# Charge and shape at an antibody interface with a MoaD/ThiS family protein

A surface that mixes opposite charges with exposed backbone poses an awkward chemical problem, because a side chain that complements one residue may repel its neighbour or leave a peptide group without a partner. The site examined here, on a MoaD/ThiS family protein from Chloroflexota, was of this kind, with arginines and glutamates interspersed among glycines and a few hydrophobic residues. The binder was an antibody Fv. All structures and binding effects described here were computed predictions, not laboratory measurements.

Target sequence: MSATIRPFGMLREYLRGEKEARVEGGQTVRQALASLGIPPEVVALVLVNDQPQEKDYVLQEGDVVKILAVIGGG

Starting design: VH: QVQLVQSGAEVKKPGASVKVSCKASGYTLTNPWTEWVRQAPRQGLEWMGEINTVNGEIRLNQKFKDRVTMTRDTSTSTVYMELSSLRSEDTAVYYCARFDPLEGPEYWGQGTLVTVSS VL: DIVMTQTPLSLSVTPGQPASISCRSSQSLLDDDGFSFLYWYLHKPGQPPQLLIYEVSNRASGVPDRFSGSGSGTDFTLKISRVEAEDVGVYYCMQRRDGSATFGGGTKVEIK

Co-folded model of the target and the binder:
Amino acid sequence: MSATIRPFGMLREYLRGEKEARVEGGQTVRQALASLGIPPEVVALVLVNDQPQEKDYVLQEGDVVKILAVIGGG
Amino acid sequence: QVQLVQSGAEVKKPGASVKVSCKASGYTLTNPWTEWVRQAPRQGLEWMGEINTVNGEIRLNQKFKDRVTMTRDTSTSTVYMELSSLRSEDTAVYYCARFDPLEGPEYWGQGTLVTVSS
Amino acid sequence: DIVMTQTPLSLSVTPGQPASISCRSSQSLLDDDGFSFLYWYLHKPGQPPQLLIYEVSNRASGVPDRFSGSGSGTDFTLKISRVEAEDVGVYYCMQRRDGSATFGGGTKVEIK
Repeated sequence: MSATIRPFGMLREYLRGEKEARVEGGQTVRQALASLGIPPEVVALVLVNDQPQEKDYVLQEGDVVKILAVIGGG
Repeated sequence: QVQLVQSGAEVKKPGASVKVSCKASGYTLTNPWTEWVRQAPRQGLEWMGEINTVNGEIRLNQKFKDRVTMTRDTSTSTVYMELSSLRSEDTAVYYCARFDPLEGPEYWGQGTLVTVSS
Repeated sequence: DIVMTQTPLSLSVTPGQPASISCRSSQSLLDDDGFSFLYWYLHKPGQPPQLLIYEVSNRASGVPDRFSGSGSGTDFTLKISRVEAEDVGVYYCMQRRDGSATFGGGTKVEIK
């Protein structure tokens, strides 16, 4: 079971030039972010398949997760 | 204050290996990646690769793919870069670096001179 | 393999005057989502390199606002609005497309 994390804006720096990363499904968004070394606290918006979700949402097979930082981030 | 402290200078013979350490101290950094950059005498900067200290994912410059190993020891907050089958053109200063786009400047180690001579 | 070409190879600048450094990539750095991972570094004598600009135009923490980056596609520019003595060193662009990185050849900046 796998899902995809797609960071946007400055969060792209956490993937060092790659646009997305695959993660195991069946874990929360928070756990998936941590597994990549993306601190969950720097993520302000989570969109799973283009729908807003909380970080405790449990990832399903084929989910595409877009993440964005705090809007006021300097 | 984050510091990256690298191991000391090394003198090696052709064909040997060298392992350079990079220890982070201070606050926990939010960026999990540590990268390695070298500079040979009178040359520009050359990116060697990087390692994700959380999950161990490695990305390498194809030039070094067969000769570079990167590892981490999370218990000591230390990253290692090992370059094998050394040649005289591997004489360089080797730097580790970490970038935190949200919390501060990019942090660099002090550099480690590796001299390869017969 | 993306080749990064910098011009000029060196600059001699009167203090207080502007400087401009060009960086050209052998292929577009623009990804599918409209981002370009183009960075500028300064390597001062006797110091480790330091990041000045990330993602084309964002100044790294602590970098003075006299430094600015711009560009798109294959053509990128670093500008220093008023060169100061502390700006002496070799400037490098670097690209990070597709999970690997390549530095340009460098531009030496010195005070005349």

Residues were numbered sequentially along each chain, without an antibody numbering scheme. Each candidate was made from, and compared with, the best design up to that point, termed the parent.

## 1. Light-chain Asp33

The first candidate carried glutamate in place of light-chain Asp33, a CDR-L1 residue that formed salt bridges with target Arg6 and Arg12 and touched Phe8. It scored about level with the parent and was not retained. Glutamate kept only the bridge to Arg6, suggesting some tolerance in how an acid met this basic patch.

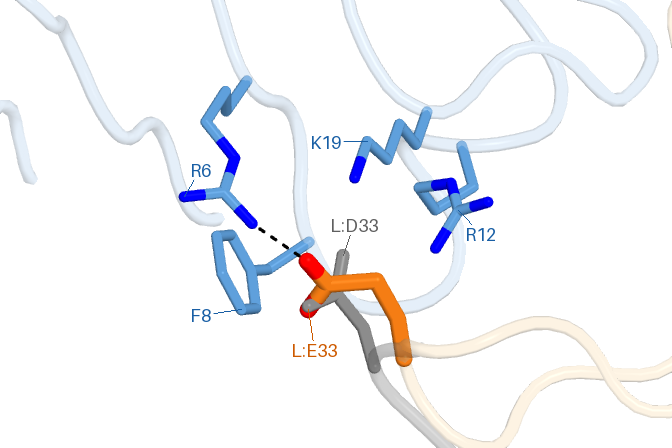
Glutamate in place of light-chain Asp33 near target Arg6, Phe8, Arg12 and Lys19, with the old side chain gray, the new one orange and target residues blue. Throughout, dashed lines are the polar contacts of just the one model drawn; the discussion ignores those that don't recur across predictions.

## 2. Heavy-chain Asn52 and light-chain Asp31

Phenylalanine in place of heavy-chain Asn52 was combined with proline in place of light-chain Asp31. The asparagine had hydrogen-bonded to the backbone of target Leu36, and the aspartate had paired with target Arg12. Together the mutations were predicted to impair binding. Phenylalanine rested against Leu36 without that bond, proline made no steady contact, and heavy-chain Asn55 lost its bond to target Ser35. The lost polar interactions probably mattered, although neither mutation was tested alone.

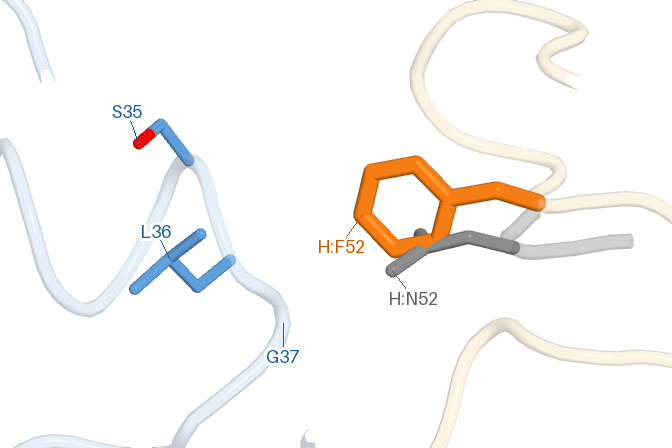
Phenylalanine in place of heavy-chain Asn52, beside target Ser35, Leu36 and Gly37.

## 3. Heavy-chain Pro32

Histidine was introduced in place of heavy-chain Pro32, which lay in CDR-H1 against target Gly37. This candidate scored far below the parent. The complex could not be modelled with confidence, so no contacts were available to explain the result. Possibly the larger ring did not fit, or the loop depended on proline's rigidity.

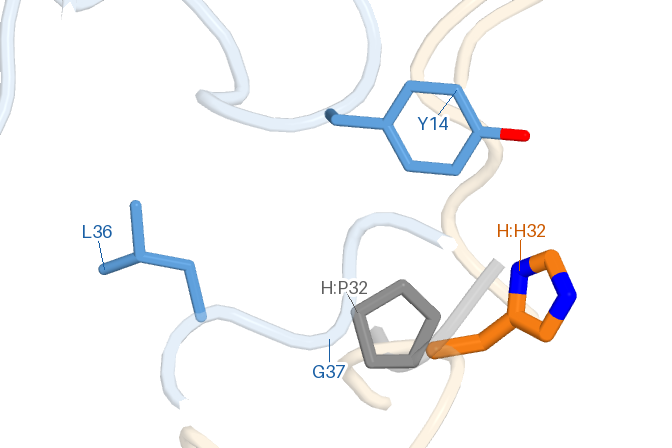
Histidine in place of heavy-chain Pro32, overlaid on the parent's pose near target Tyr14, Leu36 and Gly37.

## 4. Light-chain Phe35

This candidate had methionine in place of light-chain Phe35, whose ring met target Gly9. The mutation was predicted to improve binding, and the candidate became the parent. Methionine lay against target Arg12 instead, while light-chain Asp33 lost contact with target Phe8. A flexible, unbranched side chain may have suited this edge of the site better than a rigid ring.

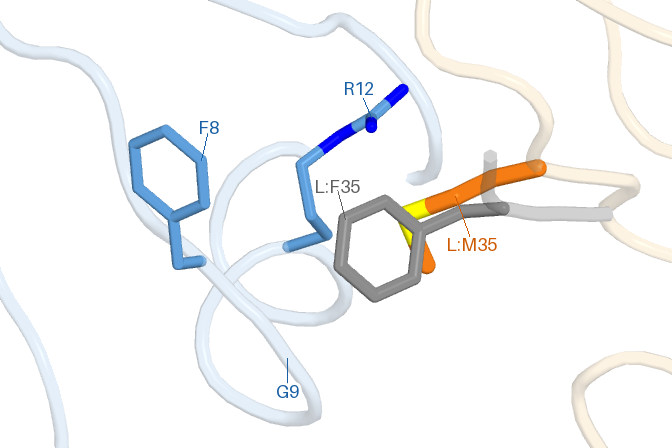
Methionine in place of light-chain Phe35, with target Phe8, Gly9 and Arg12.

## 5. Heavy-chain Glu35 and light-chain Asp33

Serine in place of heavy-chain Glu35 accompanied isoleucine in place of light-chain Asp33. The glutamate had formed a salt bridge with target Arg16, and the aspartate with target Arg6 and Arg12. The combination was expected to hurt binding. Serine still hydrogen-bonded to Arg16 and isoleucine touched target Phe8, but these neutral contacts apparently did not make up for the lost charge pairing. The share owed to each mutation was unresolved.

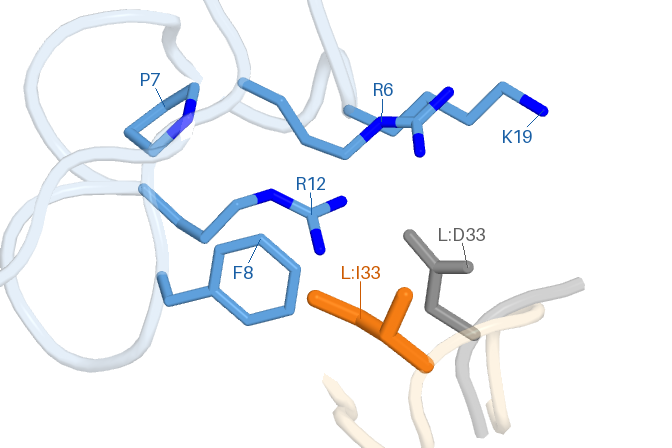
Isoleucine in place of light-chain Asp33, near target Arg6, Phe8 and Arg12.

## 6. Heavy-chain Asn31 and Leu102

The heavy chain received glycine in place of Asn31, which had no steady target contact, and proline in place of Leu102, which reached from CDR-H3 to target Met10 and Val42. The candidate scored above the parent, and both mutations were carried forward. Glycine made no steady contact, proline kept only Met10, and heavy-chain Val54 gained contact with target Ser35. These changes explained little, and either mutation might have acted through loop conformation.

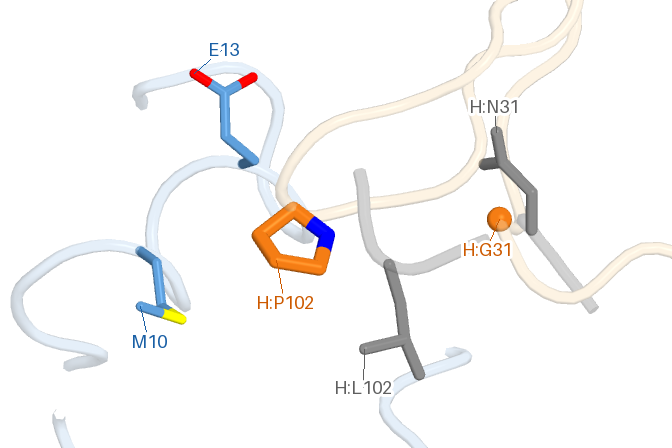
Proline in place of heavy-chain Leu102 and glycine in place of Asn31, with target Met10 and Glu13 and the earlier binder overlaid on the new pose.

## 7. Heavy-chain Pro101 and light-chain Asp32

Threonine in place of heavy-chain Pro101 was paired with glutamate in place of light-chain Asp32. The proline had contacted target Glu13 and Tyr14, while the aspartate had bridged to target Lys19. Predicted binding was essentially unchanged, and the parent stood. Glutamate preserved the bridge, threonine only grazed Tyr14, and light-chain Met35 lost contact with target Arg12. Heavy-chain Pro102 now met Glu13 and Tyr14, perhaps in compensation.

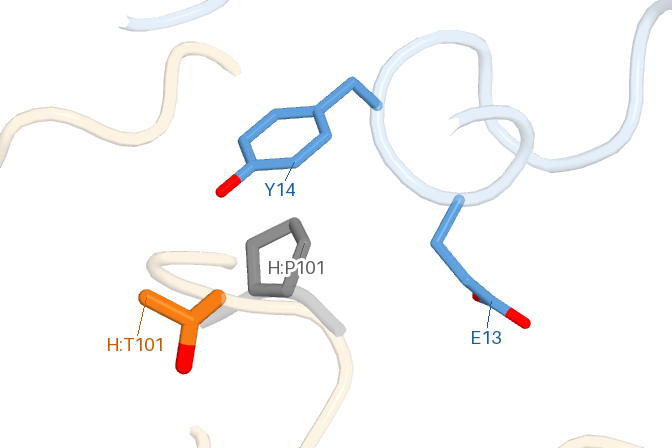
Threonine in place of heavy-chain Pro101, beside target Glu13 and Tyr14.

## 8. Heavy-chain Pro102 and light-chain Met35

This candidate carried arginine in place of heavy-chain Pro102 and phenylalanine in place of light-chain Met35, residues that had touched target Met10 and Arg12 respectively. It scored below the parent. Arginine reached target Val42, phenylalanine returned to target Gly9, and light-chain Asp98 and Gly99 lost backbone hydrogen bonds that the parent made to target Glu18. Reversing the mutation of candidate 4 probably contributed, leaving the arginine's own effect uncertain.

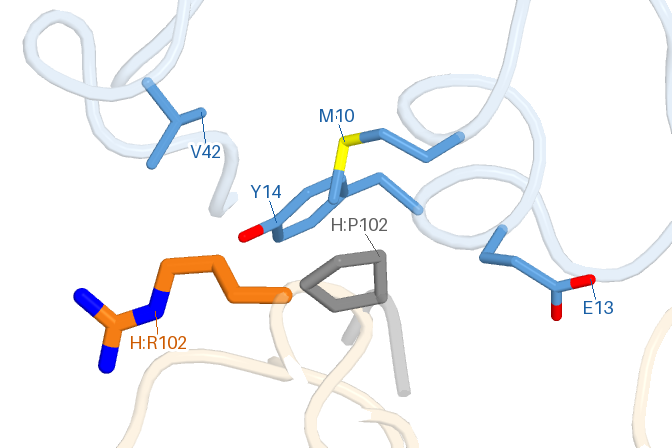
Arginine in place of heavy-chain Pro102, with target Met10, Glu13, Tyr14 and Val42.

## 9. Heavy-chain Val54 and Pro101

Isoleucine in place of heavy-chain Val54, which adjoined target Ser35 and Gly37, came with phenylalanine in place of heavy-chain Pro101, which adjoined target Glu13 and Tyr14. The pair was predicted to impair binding. Isoleucine kept valine's contacts, while phenylalanine touched Glu13 and bonded through its backbone to Tyr14. Heavy-chain Asn55, however, lost its bond to Ser35, suggesting that added bulk at either position disturbed the fit.

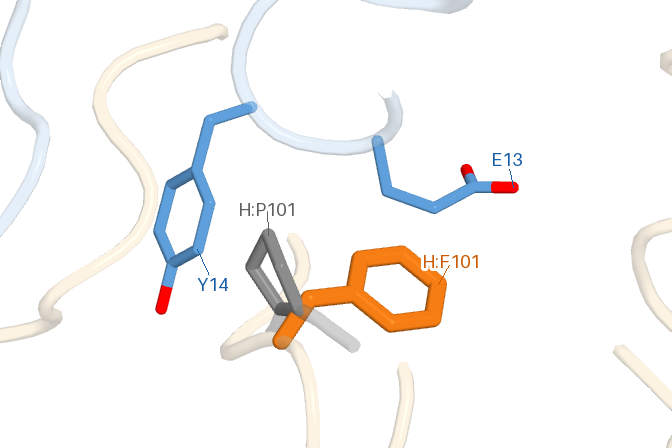
Phenylalanine in place of heavy-chain Pro101, beside target Glu13 and Tyr14.

## 10. Heavy-chain Trp33 and light-chain Arg96

Glutamine in place of heavy-chain Trp33 was combined with aspartate in place of light-chain Arg96. Both original residues had lain against target Arg16, the arginine despite its like charge, and the tryptophan had also hydrogen-bonded to the backbone of target Tyr14. The mutations were expected to hurt binding severely. The pose shifted, both new side chains made only glancing contact, and heavy-chain Glu35 and Asn52 lost their links to target Arg16 and Leu36. The residues enclosing Arg16 thus appeared to help position the whole binder.

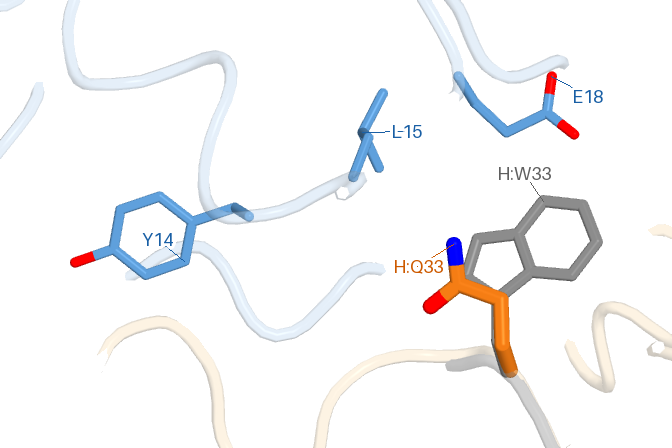
Glutamine in place of heavy-chain Trp33 near target Tyr14, Leu15 and Glu18, with the parent overlaid on the new pose.

## 11. Heavy-chain Val54

Serine was tested in place of heavy-chain Val54, the CDR-H2 neighbour of target Ser35 and Gly37. The candidate scored on a par with the parent and was set aside. Serine only skimmed the target from Ala34 to Gly37, implying that valine's nonpolar contact contributed little.

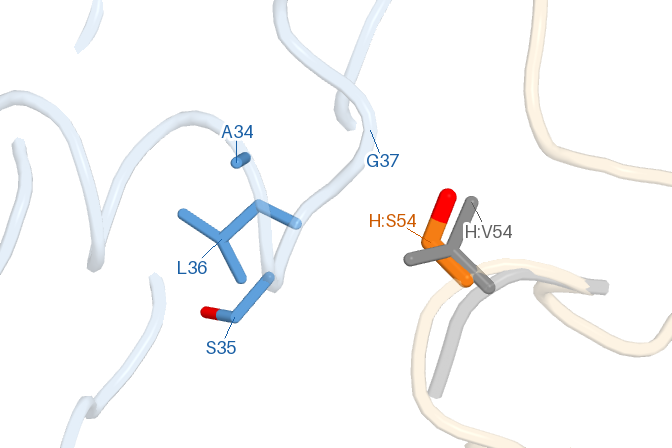
Serine in place of heavy-chain Val54, alongside target Ala34, Ser35, Leu36 and Gly37.

## 12. Heavy-chain Pro105

Arginine was introduced in place of heavy-chain Pro105, a CDR-H3 residue without steady target contact. The mutation was expected to help binding, and this candidate became the parent. Arginine likewise made no steady contact, although heavy-chain Pro32 now touched target Tyr14. No direct interaction explained the gain, which may have reflected a change in loop shape or overall charge.

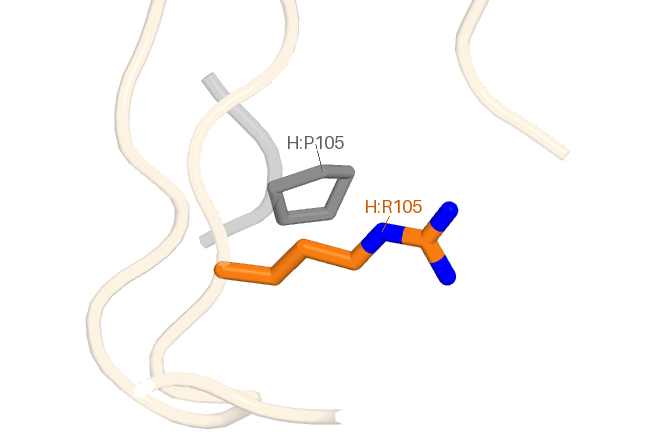
Arginine in place of heavy-chain Pro105, with no target residue near enough to be drawn.

## 13. Heavy-chain Asn55

This candidate had aspartate in place of heavy-chain Asn55, which hydrogen-bonded to the backbone of target Ser35. It scored below the parent. Aspartate scarcely reached Ser35, and heavy-chain Pro32 lost target Tyr14, although heavy-chain Pro102 gained contacts. The likely cause was that an amide can donate a hydrogen bond to a backbone carbonyl, whereas a similarly sized carboxylate cannot.

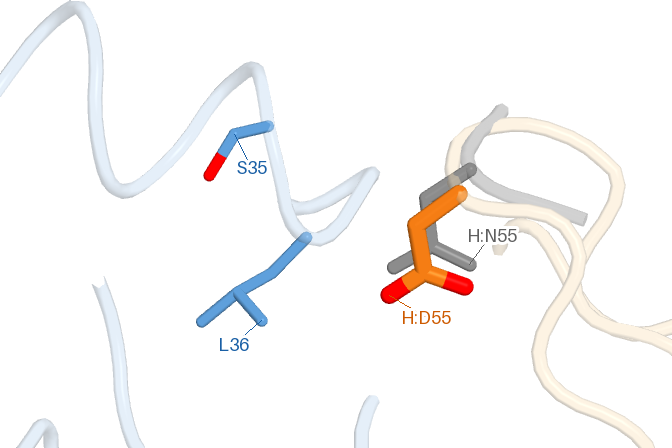
Aspartate in place of heavy-chain Asn55, near target Ser35 and Leu36.

## 14. Heavy-chain Gly31 and light-chain Phe37

Isoleucine in place of heavy-chain Gly31 accompanied aspartate in place of light-chain Phe37. The glycine had brushed target Tyr14, and the phenylalanine had covered target Arg12, Glu13 and Gly17. These mutations were predicted to impair binding. Isoleucine found no steady partner, while aspartate formed a salt bridge with Arg12 but sat close to Glu13. Repulsion and the loss of the ring may have outweighed the new bridge, though a cost from replacing glycine could not be excluded.

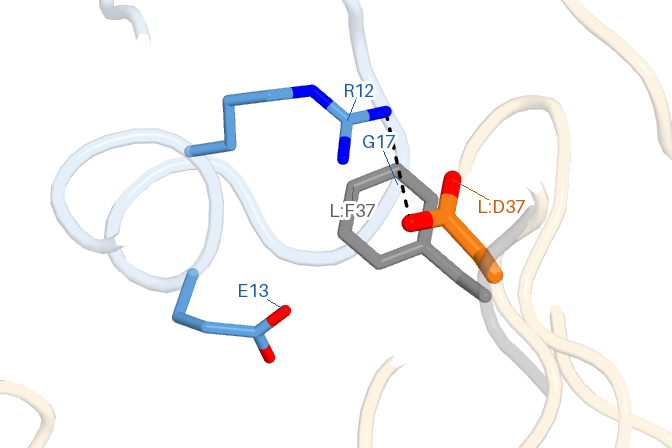
Aspartate in place of light-chain Phe37, with target Arg12, Glu13 and Gly17.

## 15. Light-chain Arg96

Aspartate in place of light-chain Arg96, which lay against the like-charged target Arg16, was now examined alone. The candidate scored below the parent. A salt bridge to Arg16 formed, but light-chain Asp98 and Gly99 lost their bonds to target Glu18, as did heavy-chain Asn55 to target Ser35. Better local charge pairing apparently came at the expense of the wider fit. The drop was smaller than for candidate 10, suggesting that losing heavy-chain Trp33 had added to the cost there, although the parents differed.

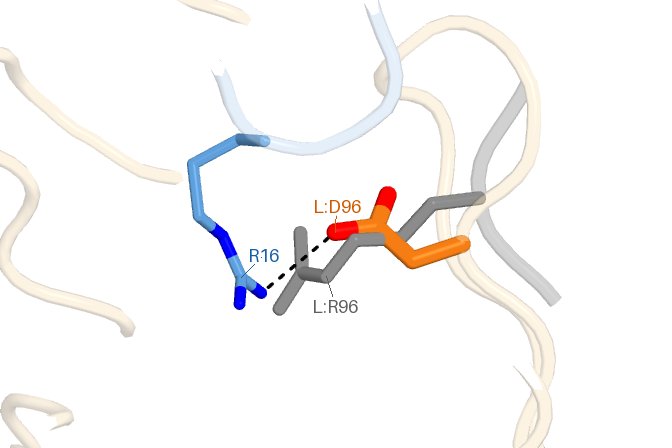
Aspartate in place of light-chain Arg96, beside target Arg16.

## 16. Light-chain Asp98

Glutamate was tested in place of light-chain Asp98, a CDR-L3 residue whose backbone bonded to target Glu18 while their negative charges lay close together. Predicted binding hardly changed, and the parent was kept. The backbone bond persisted and the charges were no longer close, suggesting that this repulsion had cost little.

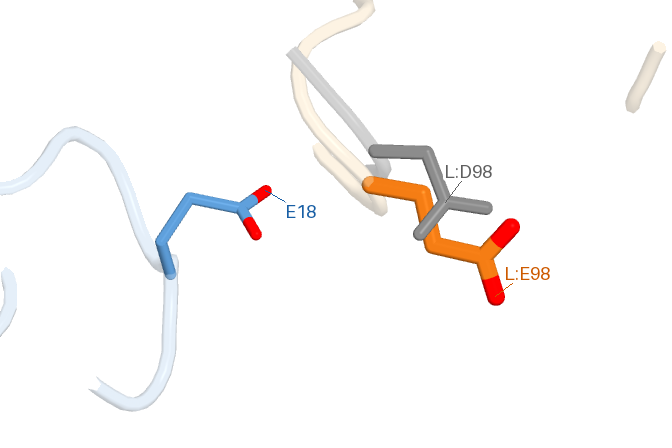
Glutamate in place of light-chain Asp98, beside target Glu18.

## The resulting design and the preferences of the site

Candidate 12 was the best overall and scored far above the starting design, with a confidently predicted interface. It carried methionine in place of light-chain Phe35 and, in the heavy chain, glycine in place of Asn31, proline in place of Leu102 and arginine in place of Pro105.

Final design: VH: QVQLVQSGAEVKKPGASVKVSCKASGYTLTGPWTEWVRQAPRQGLEWMGEINTVNGEIRLNQKFKDRVTMTRDTSTSTVYMELSSLRSEDTAVYYCARFDPPEGREYWGQGTLVTVSS VL: DIVMTQTPLSLSVTPGQPASISCRSSQSLLDDDGMSFLYWYLHKPGQPPQLLIYEVSNRASGVPDRFSGSGSGTDFTLKISRVEAEDVGVYYCMQRRDGSATFGGGTKVEIK

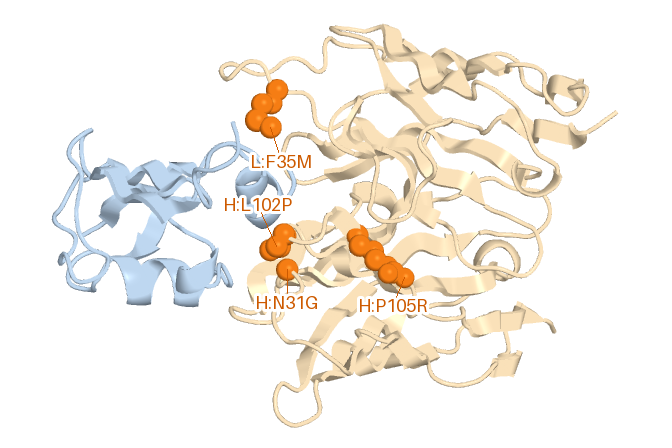
The final complex, with the target pale blue, the binder pale orange and side chains that differ from the start shown as orange spheres.

The predictions favored acids facing the target's basic residues: light-chain Asp31, Asp32 and Asp33 toward target Arg6, Arg12 and Lys19, and heavy-chain Glu35 and Glu50 toward target Arg16, which was also flanked by heavy-chain Trp33 and light-chain Arg96. They favored hydrogen-bond donors at heavy-chain Asn52 and Asn55 for the backbone of target Leu36 and Ser35. Along the target helix from Met10 to Tyr14, the preferred surface was largely nonpolar, with flexible light-chain Met35, aromatic light-chain Phe37 and compact heavy-chain Pro32 and Pro102. Several of these preferences rested on paired mutations or modelled contacts alone.

Glutamate was tolerated at light-chain positions 33 and 98, as was serine at heavy-chain position 54, and arginine was preferred to proline at heavy-chain position 105 despite making no steady contact. The predictions most strongly disfavored histidine at heavy-chain position 32 and the joint replacement of heavy-chain Trp33 and light-chain Arg96. They also argued against adding acids merely because a target arginine was near, since candidates that gained a salt bridge this way gave up close packing or hydrogen bonds and scored below their parent.